# Designing a nanobody against a bacterial NIPSNAP domain-containing protein

Target sequence: MIIERLTFHVKYGQGDALLGVIREFSKKFASELTGSNNGFRVCTDQTGPMFTVTWDTEFPNLKTWADFEEKSQSVFAREDWQAWFAKMQPLVERGERQLLSVVDM

Starting nanobody, numbered sequentially: EVQLVESGGGLVQAGGSLRLSCAASGSIFGRYLVGWYRQAPGKQRVVVASIDSKGETNYSNSVKGRFTISRDNAKNTVYLQMNSLKPEDTAVYYCWLLESLVGFYWGQGTQVTVSS

The two are predicted to dock like this:
């Protein structure tokens, strides 16, 4: 199991706005990109920096993640996606991506 | 980290042409969507053109038929040929590279001014 973790360092006071924009993404694009119903989780930090949002997406394996990455690049080119991204990007100071392997315990 | 440096901006009369260039560092240029946006003072950015890793292009309606985006992956460079320029094309032009939702990179911008 692979987890892609996106970490958003949100501008002061923009956390609720970012969550709203992410909900819009979920309605408009998520099923098209993943081809399925679930496997993502959005969290806010309760104890660390108050303006941090994480967005985790689960993939069965690296091949599935690589296919998702390639498809995302074609979706990024579309006008509807660009209009969405233009709302999201100004809310975020910076972000990071991690690709995590789940260890069986 | 990707660094982008734009060049080729300037002052030009309406109907004229300019060619913008953007050099990228960081070596993975050929895998990602790259493009140009422009921003006039006090306005939000507007996407102008993009070109994907397969060479497929997209243009905003305001520039279709006048602007041409191209890329040279061997030189890590993206170009914007701007023909039939209009005063409304006046803006700072930024090249950008989109790796992911959190991996969006842009340069310092190059000023384009089109006089009537």
């Amino acid at each position: 199991m692979i987890i892609e973790r996106l970490t958003f360092h949100v501008k002061y006071g923009q956390g609720d706005a970012l969550l709203g924009v992410i909900r819009e993404f979920s309605k408009k694009f998520a099923s098209e990109l993943t081809g399925s119903n679930n496997g993502f989780r959005v969290c806010t930090d309760q104890t660390g920096p108050m303006f941090t949002v994480t967005w985790d997406t689960e993939f069965p394996n690296l091949k599935t993640w690589a296919d998702f990455e390639e498809k995302s690049q074609s979706v990024f080119a579309r006008e509807d996606w660009q209009a969405w991204f233009a709302k999201m990007q100004p809310l975020v100071e910076r972000g990071e991506r991690q690709l995590l392997s789940v260890v069986d315990m | 980290e990707v660094q982008l440096v734009e060049s080729g901006g300037g002052l030009v009369q309406a109907g004229g042409s300019l060619r913008l260039s953007c050099a990228a560092s960081g070596s993975i240029f050929g895998r990602y969507l790259v493009g140009w946006y422009r921003q006039a003072p006090g306005k939000q950015r507007v996407v102008v053109a993009s070109i994907d890793s397969k060479g497929e292009t997209n243009y905003s309606n305001s520039v279709k038929g006048r602007f041409t985006i191209s890329r040279d992956n061997a030189k890590n460079t993206v170009y914007l040929q701007m023909n039939s320029l209009k005063p409304e094309d006046t803006a700072v032009y930024y090249c950008w590279l989109l790796e992911s939702l959190v991996g969006f990179y842009w340069g310092q911008g190059t000023q384009v001014t089109v006089s009537s």

All structures here were computed, and each mutation's effect was inferred from the modelled interface rather than measured.

## CDR2 and CDR1 along the target helix

The first design was N58D+Y59E. In CDR2, Asn58 grazed target Ala77, and Tyr59 had no steady contact. Predicted binding decreased, and the nanobody could not be placed reliably. Such sparse original contacts do not explain the loss.

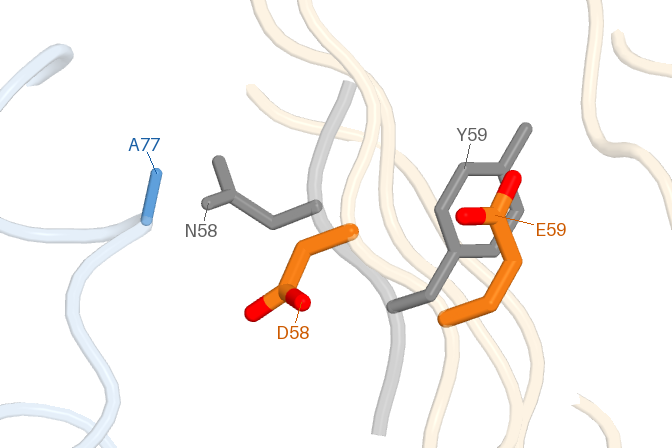
N58D+Y59E near target Ala77, with old side chains gray, new ones orange and target residues blue. The close-ups each come from a single predicted structure, whose polar contacts are dashed; the text goes by what most predictions agree on, which may be fewer bonds.

Y32A+L33S changed CDR1, where Tyr32 brushed target Gln73, while Leu33 made a backbone hydrogen bond to it and lay against target Phe76 and Ala77. The result was a predicted loss relative to the working design, still the starting sequence. No dependable pose emerged, possibly because the smaller side chains gave up nonpolar surface.

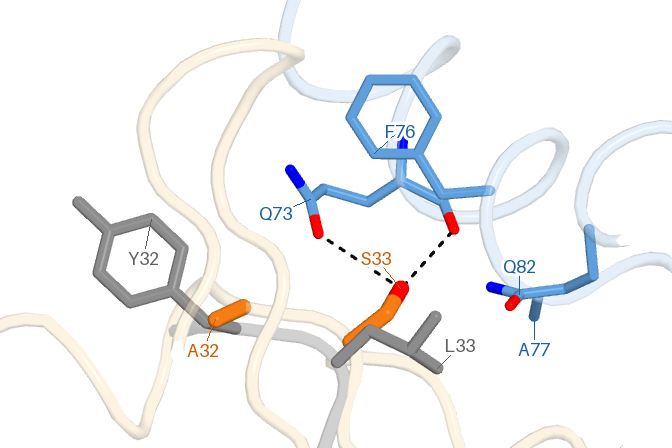
Y32A+L33S with target Gln73, Phe76, Ala77 and Gln82.

## CDR3 at the strands, CDR2 at the helix

V102Y replaced a CDR3 valine nestled among target Leu6, Phe8, Gly95, Glu96 and Arg97. The model judged it strongly destabilizing for binding. The pose became uncertain, suggesting that this site on the strands cannot accommodate a large ring.

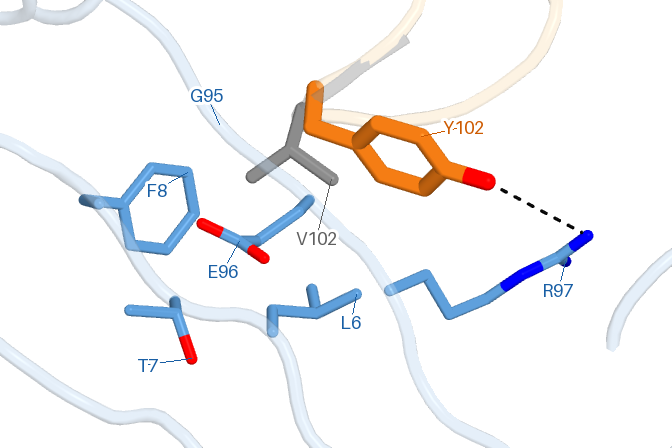
V102Y with target Leu6, Phe8 and Gly95 to Arg97.

D52T changed a CDR2 aspartate that had no steady target contact. Predicted binding strengthened greatly, and this became the working design. Thr52 settled against target Gln73, as did the nanobody's Leu33. Backbone hydrogen bonds to that glutamine shifted from the nanobody's Leu33, Leu98 and Glu99 to its Arg31 and Ser53. A small neutral side chain probably let the loops seat better than a carboxylate, which is costly to bury.

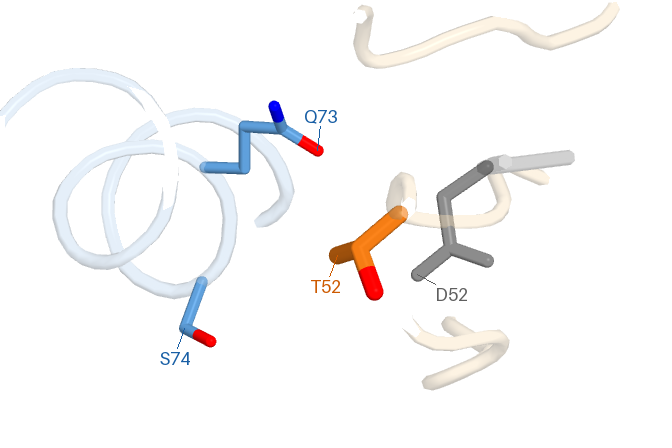
D52T with target Gln73 and Ser74.

## The aromatic patch and its surroundings

L98V shortened a CDR3 leucine that touched target Phe76, Trp81 and Phe85. The model said this weakened the interface. Of those rings, Val98 reached only Phe76, and the nanobody's Glu56 lost its hydrogen bond to target Ser74. Valine seemed too short to span the patch.

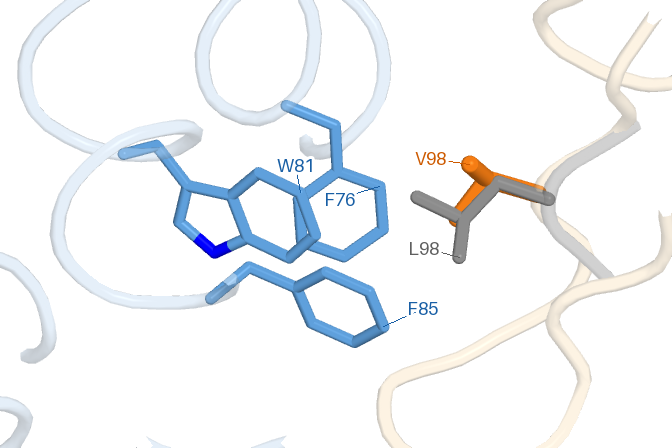
L98V with target Phe76, Trp81 and Phe85.

N58R+L98P replaced the same leucine along with Asn58, still at the edge of target Ala77. Modelled binding appeared greatly diminished. Arg58 rested on Ala77, but Pro98 kept only target Phe76, and the nanobody's Thr52 left target Gln73. A new salt bridge from the nanobody's Glu99 to target Arg97 evidently did not compensate.

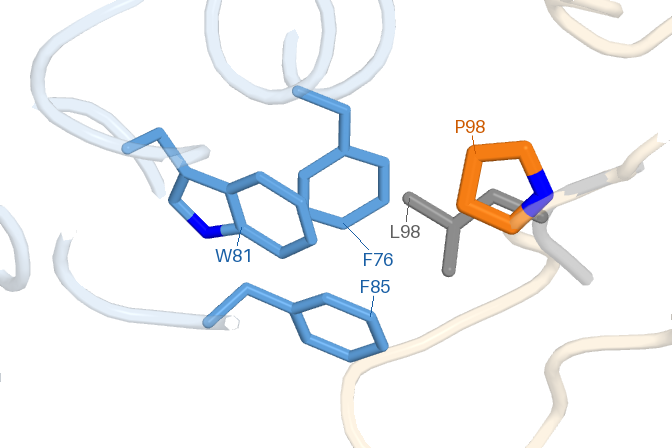
L98P with target Phe76, Trp81 and Phe85.

In S50G+L101R, CDR2's Ser50 had only skimmed target Ala77, whereas CDR3's Leu101 sat among target Leu6, Trp55, Trp81, Trp84 and Phe85. Predicted binding went down. Gly50 made no steady contact, and Arg101 formed a salt bridge with target Glu4 and touched Leu6 and Phe76, but left the tryptophans. A charge probably suited this greasy pocket poorly, although the glycine may have contributed.

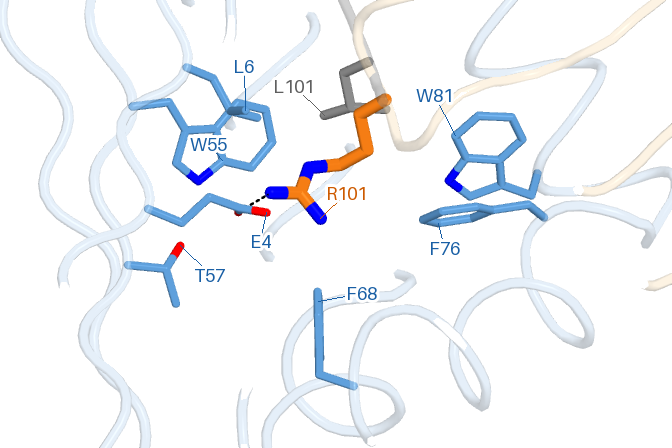
L101R with target Glu4, Leu6, Trp55, Phe76 and Trp81.

L98P then came alone, again removing the leucine from target Phe76, Trp81 and Phe85. The outcome was a large predicted loss against the working design. Pro98 retained only Phe76, and CDR2 contacts with target Gln73 and Glu70 disappeared. Proline was therefore damaging even without N58R, probably through short reach and a constrained backbone.

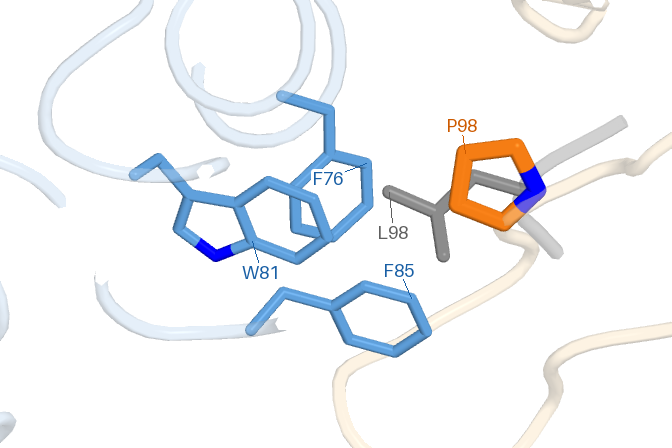
L98P with target Phe76, Trp81 and Phe85.

N58I+V102M altered the asparagine near target Ala77 and the valine on the target strands. The pair was computed to destabilize binding. Ile58 touched target Ala77 and Arg78, while Met102 kept the valine's contacts apart from target Arg97. The strand site may prefer a compact residue, but neither mutation was tested alone.

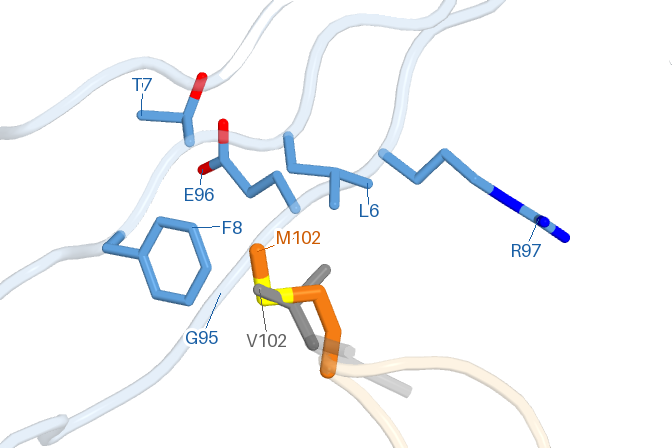
V102M with target Leu6, Phe8 and Gly95 to Arg97.

N58Y+L98F put rings in place of Asn58, beside target Ala77, and Leu98, on the aromatic patch. Predicted binding strengthened, making this the working design. Tyr58 hydrogen-bonded to the backbone of target Ser74 and lay along Ser74, Ala77 and Arg78. Phe98 kept all the leucine's partners, and the nanobody's Ser50 gained a hydrogen bond to the backbone of target Ala77. Either ring, or both, may have filled the interface more completely.

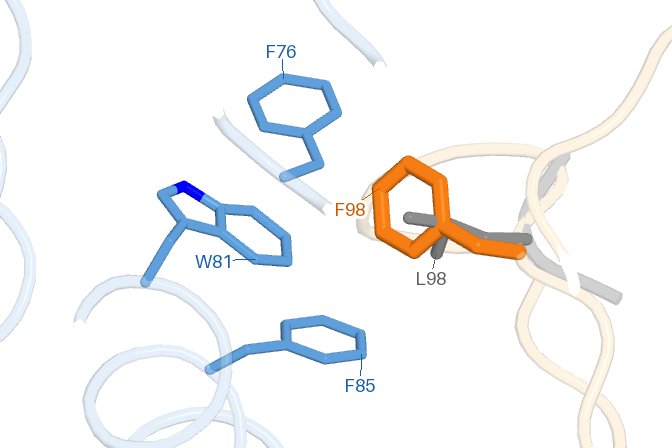
L98F with target Phe76, Trp81 and Phe85.

## CDR1 and CDR3 around target Phe76

Y32V+L33R changed Tyr32, still only brushing target Gln73, and Leu33, now against target Gln73, Phe76 and Ala77. The model indicated a much weaker interface. It found no trustworthy placement, perhaps because arginine brought bulk and charge to a largely nonpolar spot, though losing the tyrosine could also matter.

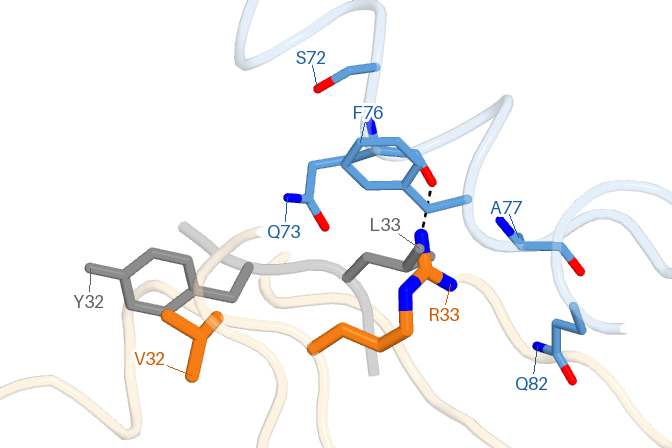
Y32V+L33R with target Gln73, Phe76 and Ala77.

F98N took the phenylalanine off target Phe76, Trp81 and Phe85. Computed binding appeared sharply reduced. Asn98 made only glancing contact with those rings and target Gln82, as expected for a short polar side chain. The salt bridge from the nanobody's Glu99 to target Arg97 reappeared without rescuing the design.

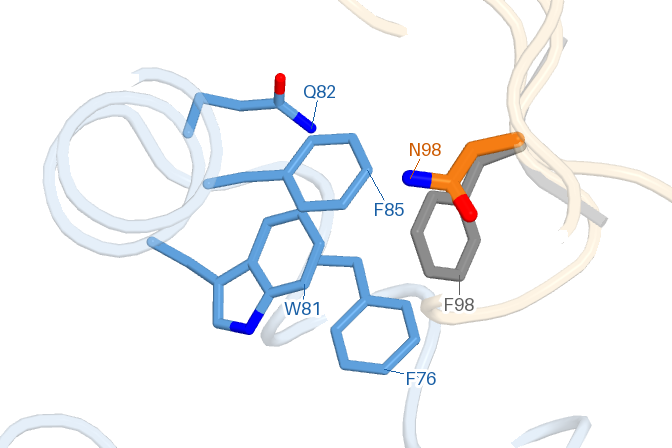
F98N with target Phe76, Trp81, Gln82 and Phe85.

L33P+F98L replaced the leucine on target Gln73, Phe76 and Ala77 and the phenylalanine on the aromatic patch. Predicted binding fell steeply. Leu98 still reached the whole patch, but Pro33 kept only Gln73. Since leucine at 98 had served earlier working designs, the proline is the likelier culprit, although it was not isolated.

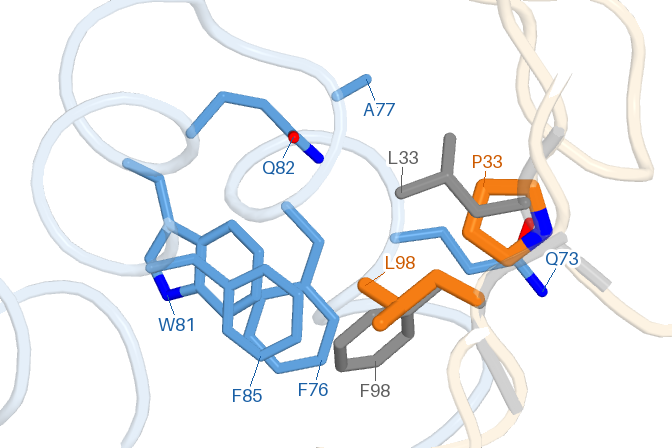
L33P+F98L with target Gln73, Phe76, Ala77, Trp81 and Phe85.

## The end of CDR3 and the flanking sites

G103S+F104D changed Gly103, which had no steady contact, and Phe104, which leaned on target Phe85 and Gln89. The result was a predicted gain, and this became the working design. Ser103 likewise made no steady contact, while Asp104 stayed against Phe85 and hydrogen-bonded to Gln89. The nanobody's Trp96 also reached target Phe85. A polar partner may suit the glutamine, though the serine could have helped by shaping the loop.

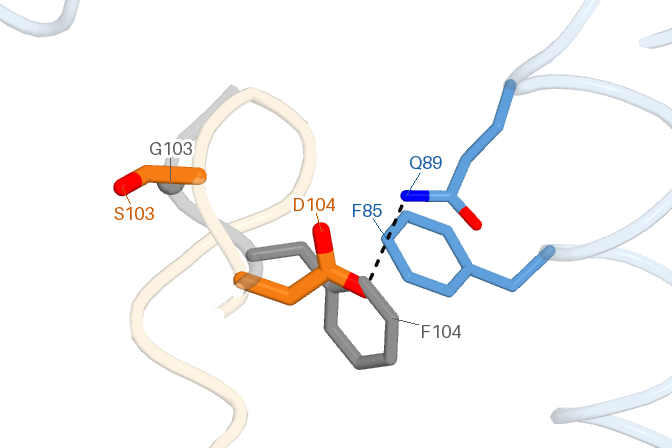
G103S+F104D with target Phe85 and Gln89.

Y58F+L101K replaced the tyrosine bonded to the backbone of target Ser74 and the leucine in the tryptophan-lined pocket. The model rated it destabilizing for binding. Phe58 stayed on the helix without the hydrogen bond, and Lys101 reached target Phe25 but lost Trp84 and Phe85. The missing hydroxyl and the buried charge are both plausible causes.

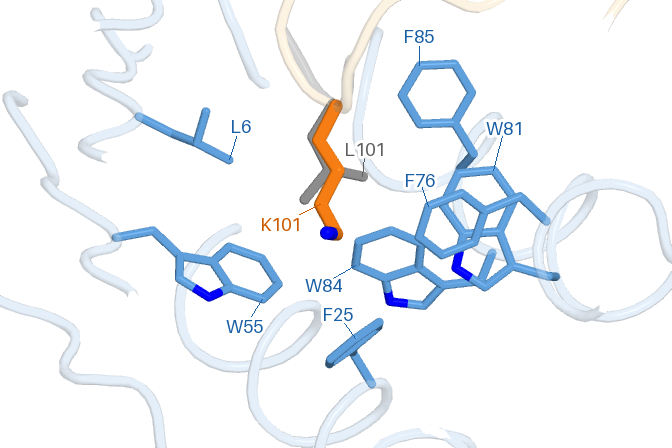
L101K with target Leu6, Phe25, Trp55, Trp81, Trp84 and Phe85.

S50T+D104P altered the serine bonded to the backbone of target Ala77 and the aspartate bonded to target Gln89. Predicted binding weakened. Thr50 preserved the serine's contacts, whereas Pro104 still touched target Phe85 but lost the Gln89 bond. That loss, or a stiffer loop, may be responsible, though a cost from threonine cannot be excluded.

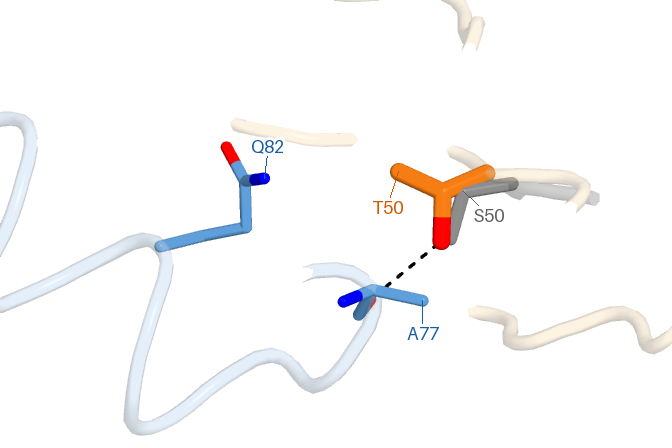
S50T with target Ala77 and Gln82.

## What this target wants

The best design overall carried D52T+N58Y+L98F+G103S+F104D and had a confidently modelled interface, with predicted binding far better than at the start.

Final sequence: EVQLVESGGGLVQAGGSLRLSCAASGSIFGRYLVGWYRQAPGKQRVVVASITSKGETYYSNSVKGRFTISRDNAKNTVYLQMNSLKPEDTAVYYCWLFESLVSDYWGQGTQVTVSS

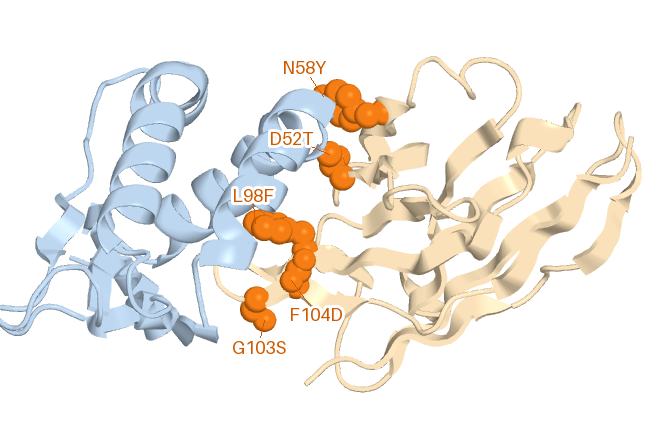
The final complex, with the target pale blue, the nanobody pale orange and the side chains that differ from the start as orange spheres.

The predictions favor a hydrophobic core in CDR3: phenylalanine or leucine at 98 to span target Phe76, Trp81 and Phe85, leucine at 101 among the target's tryptophans, and a compact valine at 102 against its strands. In CDR1, they favor keeping Leu33 on target Phe76 and Ala77, although it was only ever changed in pairs.

Around that core, they favor side chains that combine close fit with polar groups. Threonine at 52, beside target Gln73, was the clearest single gain. Tyrosine at 58 near target Ser74 and aspartate at 104 near target Gln89 each added a hydrogen bond, but each arrived with another mutation.

The predictions argue against short or polar residues or proline at 98, and against tyrosine at 102. Less directly, they disfavor positive charge at 33 or 101 and proline at 33 or 104. New salt bridges never made up for lost hydrophobic contact in these models.